Scientist: The target is a thioredoxin-like fold domain-containing protein from Burkholderiales, possibly just one domain of it.

Target sequence: MTTSALAARPAATLPVPASLPEYARAATARGEPLVVMVTLAGCAFCEVVRGHYLEPMLQRGEVVAVQLDMRDRRTPVQDWQGRPSTGYELARAWRVRVAPTLLFLDERGRELAERLEGMGVADFYGPYLEQRLAQARAQLRSRR

Starting nanobody, numbered sequentially: EVQLVESGGGLVQAGGSLRLSCVASGIDVSRQNLAWYRQPPGNERDWVATIMGDSTSYADSVKGRFTVSRDNAKNTLYLQMNSLEPEDTATYYCWDLNTDIWGQGTLVTVSS

The two are predicted to dock like this:
């Protein structure tokens, strides 16, 4: 039995996508953004964001979320042009400099709301996440 | 190991019905975000339907004709397809968004 809850059990996880365009189309078909978590191994706050916020929301069907490790130079991920890329290359292309960074993307990889970067105000992470999701959803709704 | 196996495809006349099954192992269907996609011959994969939590959604081209559902006791995702049209001819795939696993597909051919 784990008494230190999330810290003591296997880390929560999100899918590592084979294809960003496929995930983004799945999300926007429902009026949802694709949430991309740019993560880094050994990042304690990344574990908080994944385990306390994103994974539970994913399990409840409230978000479509994937993860990419910003130092992963090996795992292929299809980019927005259909070409093989990696979390490393994508993070560089997005100019992501800190983990965790959450991106809120449409079906073409355009940002629908301001990204959430770094440790920010950890006590308010939930409200900021909900605000960004609401903004992204409103943007998608206005296009209909 | 996560596996998804589609079945129920076949040849059907326009106006007919089919029910596709996607039997899952290694995951609990009740806890997954799941989708049906289809790939018409010579074309890209198209989204068909998604079930996430208690919410379902459908492509405009299939609304009112197709219904996605789950049977948790059988660990199975279904796609009920009614009023089939030749344009529905495709290989149908189920996809688990939580693990990024796809099934191998089942072919549906709708003849006029």
């Amino acid at each position: 039995m784990t008494t230190s809850a999330l810290a003591a059990r296997p880390a929560a996880t999100l899918p590592v996508p084979a294809s960003l365009p496929e995930y983004a189309r799945a999300a926007t078909a429902r009026g949802e953004p694709l949430v991309v978590m740019v993560t880094l191994a050994g990042c304690a706050f990344c574990e908080v964001v994944r385990g306390h916020y994103l994974e539970p929301m994913l399990q409840r069907g409230e978000v479509v979320a994937v993860q990419l490790d910003m130092r992963d130079r090996r795992t292929p991920v299809q980019d927005w042009q259909g070409r093989p890329s990696t979390g490393y290359e994508l993070a560089r292309a997005w100019r992501v400099r800190v983990a965790p960074t959450l991106l809120f993307l449409d079906e073409r990889g355009r940002e629908l709301a301001e990204r959430l970067e770094g440790m920010g105000v950890a006590d308010f992470y939930g409200p900021y996440l909900e605000q960004r999701l609401a903004q992204a959803r409103a943007q998608l709704r206005s296009r209909r | 190991e996560v596996q998804l196996v589609e079945s129920g495809g076949g040849l059907v006349q326009a106006g007919g019905s089919l029910r596709l099954s996607c039997v899952a192992s290694g995951i609990d269907v009740s806890r997954q975000n799941l989708a049906w996609y289809r790939q018409p011959p010579g074309n890209e994969r198209d989204w068909v339907a998604t079930i996430m939590g208690d919410s379902t959604s459908y492509a405009d081209s299939v609304k009112g004709r197709f219904t996605v559902s789950r049977d948790n006791a059988k660990n199975t995702l279904y796609l009920q397809m009614n009023s089939l049209e030749p344009e529905d001819t495709a290989t149908y795939y189920c996809w688990d968004l939580n693990t990024d696993i796809w099934g191998q597909g089942t072919l549906v051919t709708v003849s006029s």

Colleague: All structures and binding effects here are computed, not measured.

Scientist: What does N98D do, in the nanobody's CDR3?

Colleague: Asn98 rests against the target's Leu58. With aspartate, predicted affinity falls sharply, and the complex cannot be modelled reliably. A negative charge may be costly beside that nonpolar side chain.

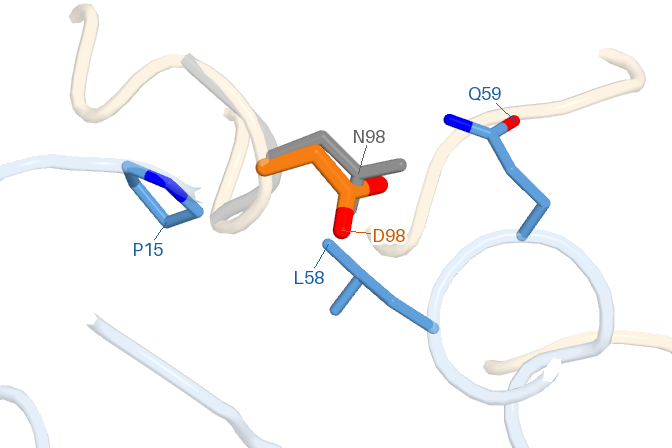
N98D overlaid on the earlier pose near Pro15, Leu58 and Gln59, with the old side chain gray, the new one orange and target residues blue. Throughout, dashed lines are the polar contacts of just the one model drawn; some don't hold up in repeat predictions, and the text doesn't count them.

Scientist: And N33M, in CDR1?

Colleague: Asn33 hydrogen-bonds to the backbone of the target's Leu58. Predicted affinity falls steeply, leaving the binding geometry uncertain. Methionine lacks asparagine's amide, so it probably forfeits that bond.

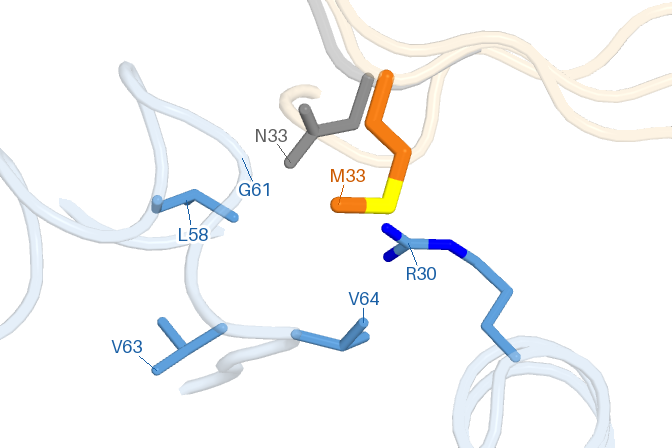
N33M near the target's Arg30, Leu58 and Gly61.

Scientist: What about R31T, in the same loop?

Colleague: Arg31 only grazes the target's Gln59. The mutant shows a large fall in predicted affinity and has no dependable placement. So faint a contact hardly explains this, though length or positive charge may matter.

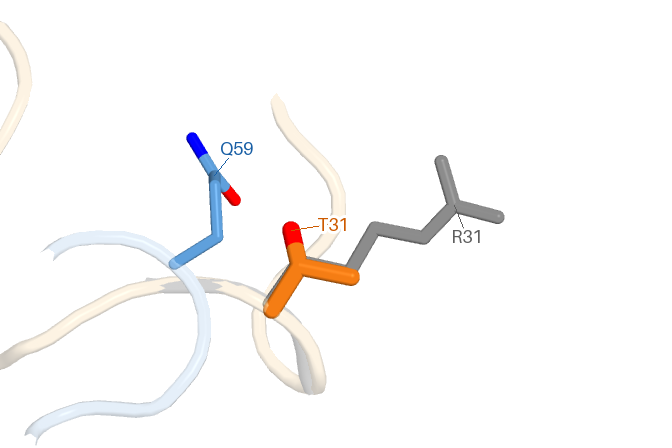
R31T overlaid on the earlier pose beside the target's Gln59.

Scientist: How does L97I fare, in CDR3?

Colleague: Leu97 lies against the target's Tyr23 and also bonds to it through a backbone hydrogen bond. Predicted affinity falls a long way, and the model cannot settle on an arrangement. Isoleucine branches nearer the backbone, which could disturb both interactions.

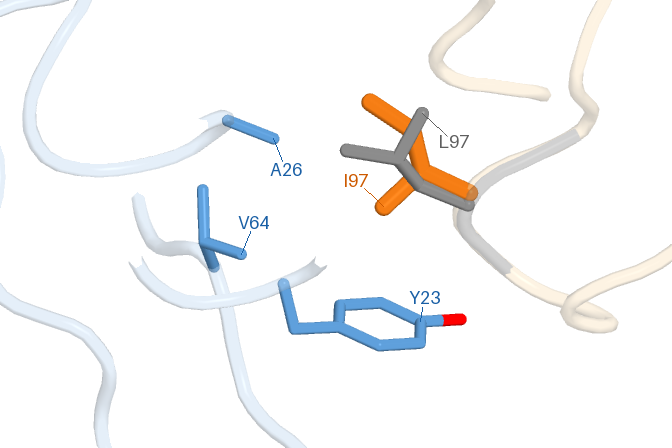
L97I overlaid on the earlier pose near the target's Tyr23, Ala26 and Val64.

Scientist: What happens with S55I, in CDR2?

Colleague: Ser55 brushes the target's Arg30. Isoleucine brings a steep fall in predicted affinity, with no trustworthy complex. A bulky hydrocarbon is presumably a poor neighbor for arginine's charged tip.

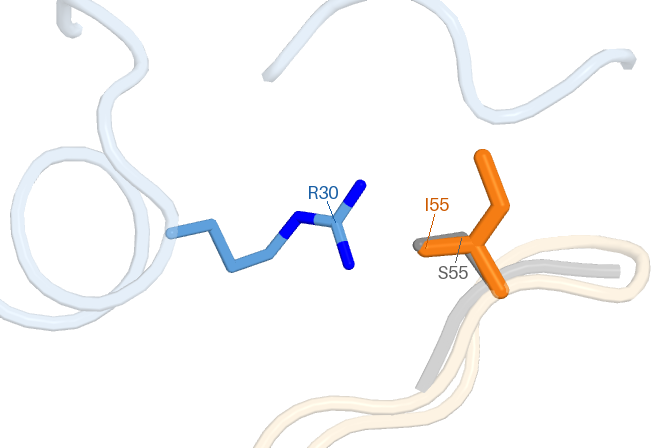
S55I overlaid on the earlier pose beside the target's Arg30.

Scientist: And G53D, also in CDR2?

Colleague: Gly53 sits in light contact with the target's Arg60 and Gly61. Predicted affinity falls heavily, and the nanobody's position becomes unclear. There may be no room for a side chain, or the loop may need glycine's flexibility.

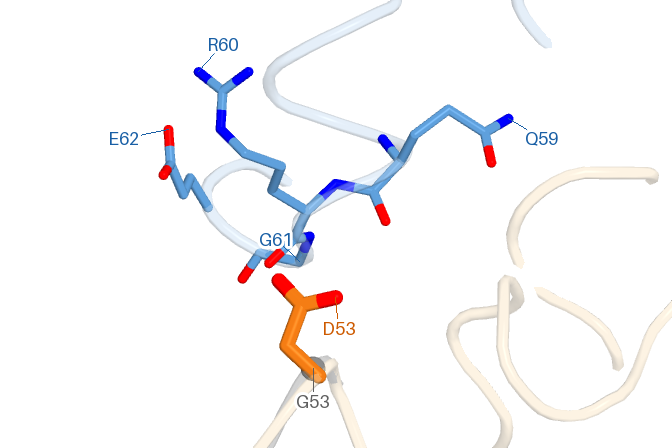
G53D overlaid on the earlier pose near the target's Arg60, Gly61 and Glu62.

Scientist: What does S55D do?

Colleague: We still have the starting design, with Ser55 just reaching the target's Arg30. Predicted affinity rises, making this mutant the best design so far. Asp55 forms a salt bridge with Arg30, and that pairing of opposite charges likely explains the gain.

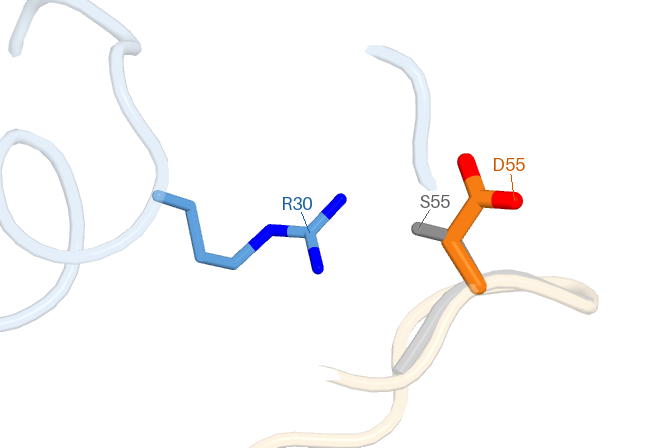
S55D beside the target's Arg30.

Scientist: Then D55Q, on that design?

Colleague: This replaces the aspartate paired with the target's Arg30. Predicted affinity falls sharply. Gln55 still hydrogen-bonds to Arg30, but a longer, neutral side chain seems a poor substitute for the salt bridge. Asp55 stays.

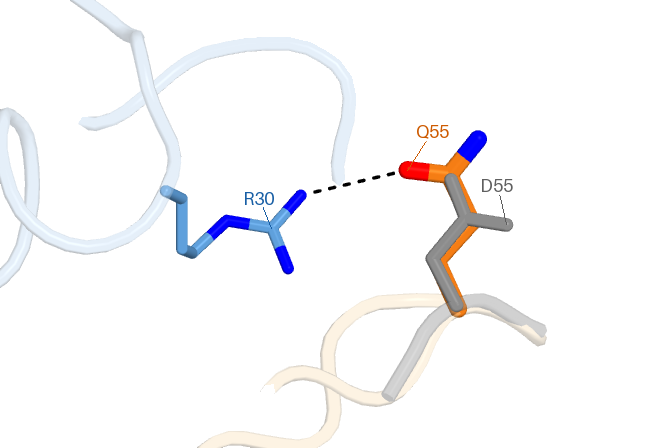
D55Q beside the target's Arg30.

Scientist: What about T50I, in CDR2?

Colleague: Thr50 leans on the target's Arg30. Here predicted affinity rises greatly, and the mutant becomes the best design so far. Ile50 touches Ala26 as well as Arg30, probably filling a nonpolar space along that helix. Two framework salt bridges also appear, from the nanobody's Arg45 to the target's Glu22 and from its Asp46 to the target's Arg25. The whole nanobody may be seated better.

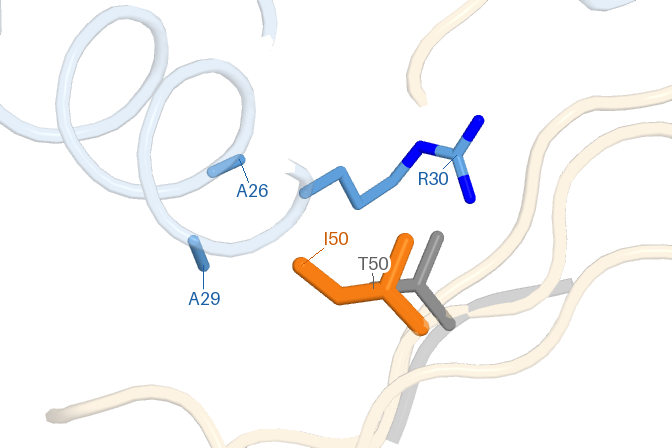
T50I near the target's Ala26, Ala29 and Arg30.

Scientist: How does R31K compare, with Asp55 and Ile50 in place?

Colleague: Arg31 has only its faint contact with the target's Gln59. Predicted affinity is essentially unchanged, so arginine stays. Lysine grazes Gln59 too. Given the result with threonine, a long, positive side chain seems to suit this position, though the contacts don't show why.

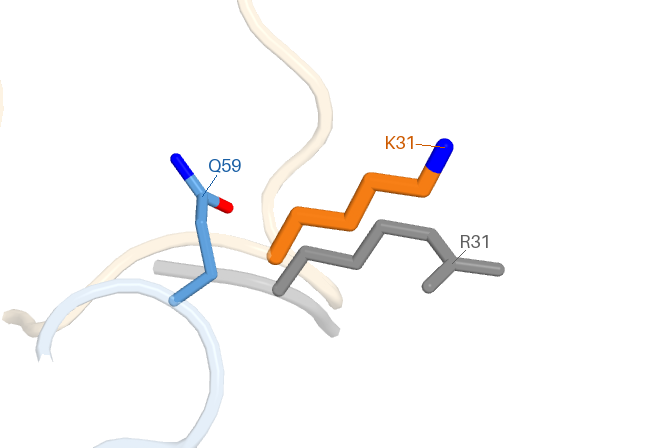
R31K beside the target's Gln59.

Scientist: And I50W?

Colleague: Ile50 nestles against the target's Ala26 and Arg30. With tryptophan, predicted affinity falls by a wide margin. Trp50 keeps the Arg30 contact but loses Ala26, and the salt bridge from the nanobody's Asp46 to the target's Arg25 disappears. The ring is probably too large for a space that isoleucine fills better than threonine does.

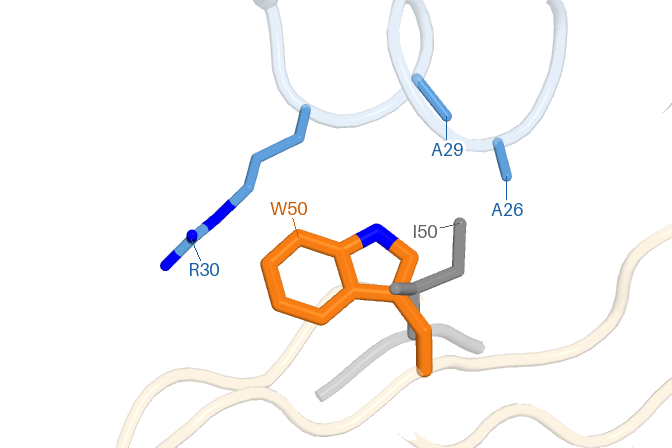
I50W near the target's Ala26, Ala29 and Arg30.

Scientist: What does D100E do, in CDR3?

Colleague: Asp100 hydrogen-bonds to the backbone of the target's Ala18 and rests against Tyr23. A large fall in predicted affinity follows, without a reliable model of the complex. The charge is the same, so the extra carbon likely puts the carboxylate out of position.

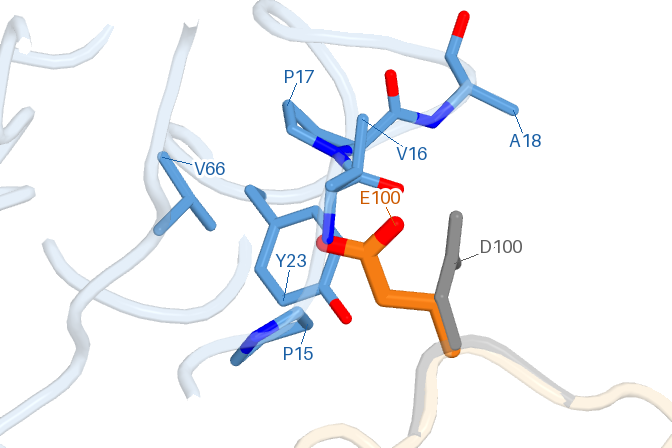
D100E overlaid on the earlier pose near the target's Pro17, Ala18 and Tyr23.

Scientist: What about N98L?

Colleague: Asn98 is still the residue lying against the target's Leu58. Predicted affinity falls, though this mutant does keep a defined placement. Leu98 makes only glancing contacts with Ala11, Thr13, Pro15 and Leu58. Since aspartate also does worse, the site seems to prefer a compact, neutral, polar side chain.

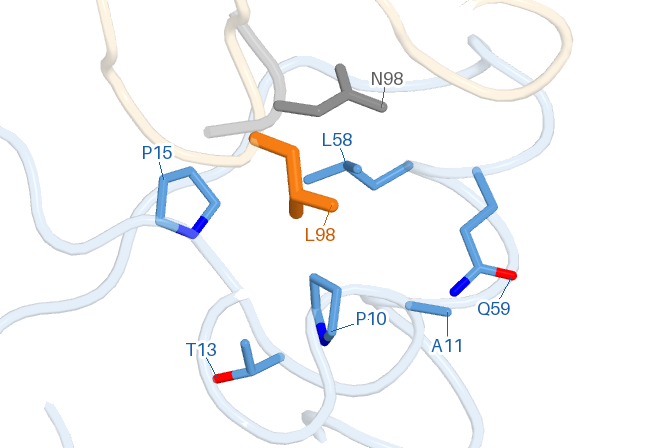
N98L near the target's Ala11, Thr13, Pro15 and Leu58.

Scientist: And S57T, in CDR2?

Colleague: Ser57 skims the target's Ala29 and Arg30. Predicted affinity rises, so Thr57 joins Asp55 and Ile50 in the best design so far. It makes the same light contacts, which leaves the gain unexplained. Perhaps threonine's branching steadies the local backbone while adding little bulk.

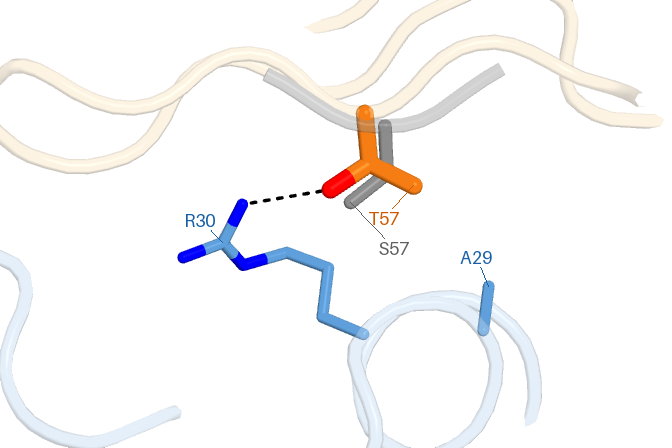
S57T near the target's Ala29 and Arg30.

Scientist: How does W95R fare, in CDR3?

Colleague: Trp95 spreads across the target's Glu22, Tyr23 and Ala26. Predicted affinity falls drastically, and no convincing arrangement emerges. Arginine could in principle pair with Glu22, but it probably cannot replace the broad ring covering this part of the helix.

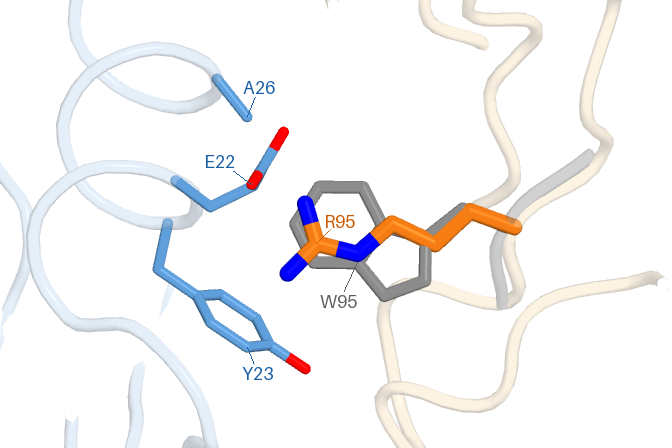
W95R overlaid on the earlier pose near the target's Glu22, Tyr23 and Ala26.

Scientist: And T57F?

Colleague: Thr57 lightly touches the target's Ala29 and Arg30. Phenylalanine makes predicted affinity fall sharply and leaves the binding mode in doubt. A position that accepts serine and prefers threonine may have no room for a ring. Thr57 stays.

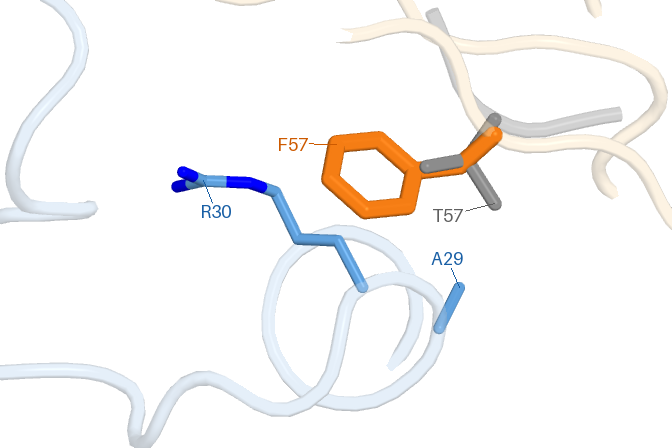
T57F near the target's Ala29 and Arg30.

Scientist: Which design is best overall?

Colleague: The one carrying T50I+S55D+S57T, all in CDR2. Its predicted affinity is far above that of the starting design, and its interface is modelled with confidence.

Final nanobody: EVQLVESGGGLVQAGGSLRLSCVASGIDVSRQNLAWYRQPPGNERDWVAIIMGDDTTYADSVKGRFTVSRDNAKNTLYLQMNSLEPEDTATYYCWDLNTDIWGQGTLVTVSS

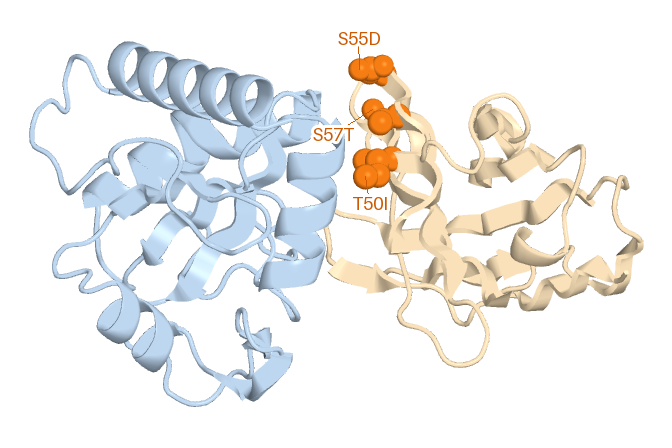
The final complex, with the target pale blue, the nanobody pale orange and side chains that differ from the start as orange spheres.

Scientist: So what does this target want from a binder?

Colleague: The predictions favor close coverage of the target's helix from Glu22 to Arg30. On the nanobody, that means a broad aromatic ring at 95, leucine at 97 against Tyr23, and a medium-sized nonpolar residue at 50 against Ala26 and Arg30. Aspartate at 55 pairs with Arg30, and threonine suits 57 nearby. The nanobody's Arg45 and Asp46 add salt bridges, while Trp47, Met52 and Trp102 add packing, though none of these five is tested by mutation.

The predictions also favor keeping the nanobody's Asn33 and Asp100, which hydrogen-bond to the target's backbone at Leu58 and Ala18, along with asparagine at 98, glycine at 53, and arginine or lysine at 31. They disfavor large rings at 50 and 57, isoleucine or glutamine at 55, and negative charge at 53 or 98. Even conservative swaps at 97 and 100 are costly in the models, so exact shape appears to matter as much as chemical class.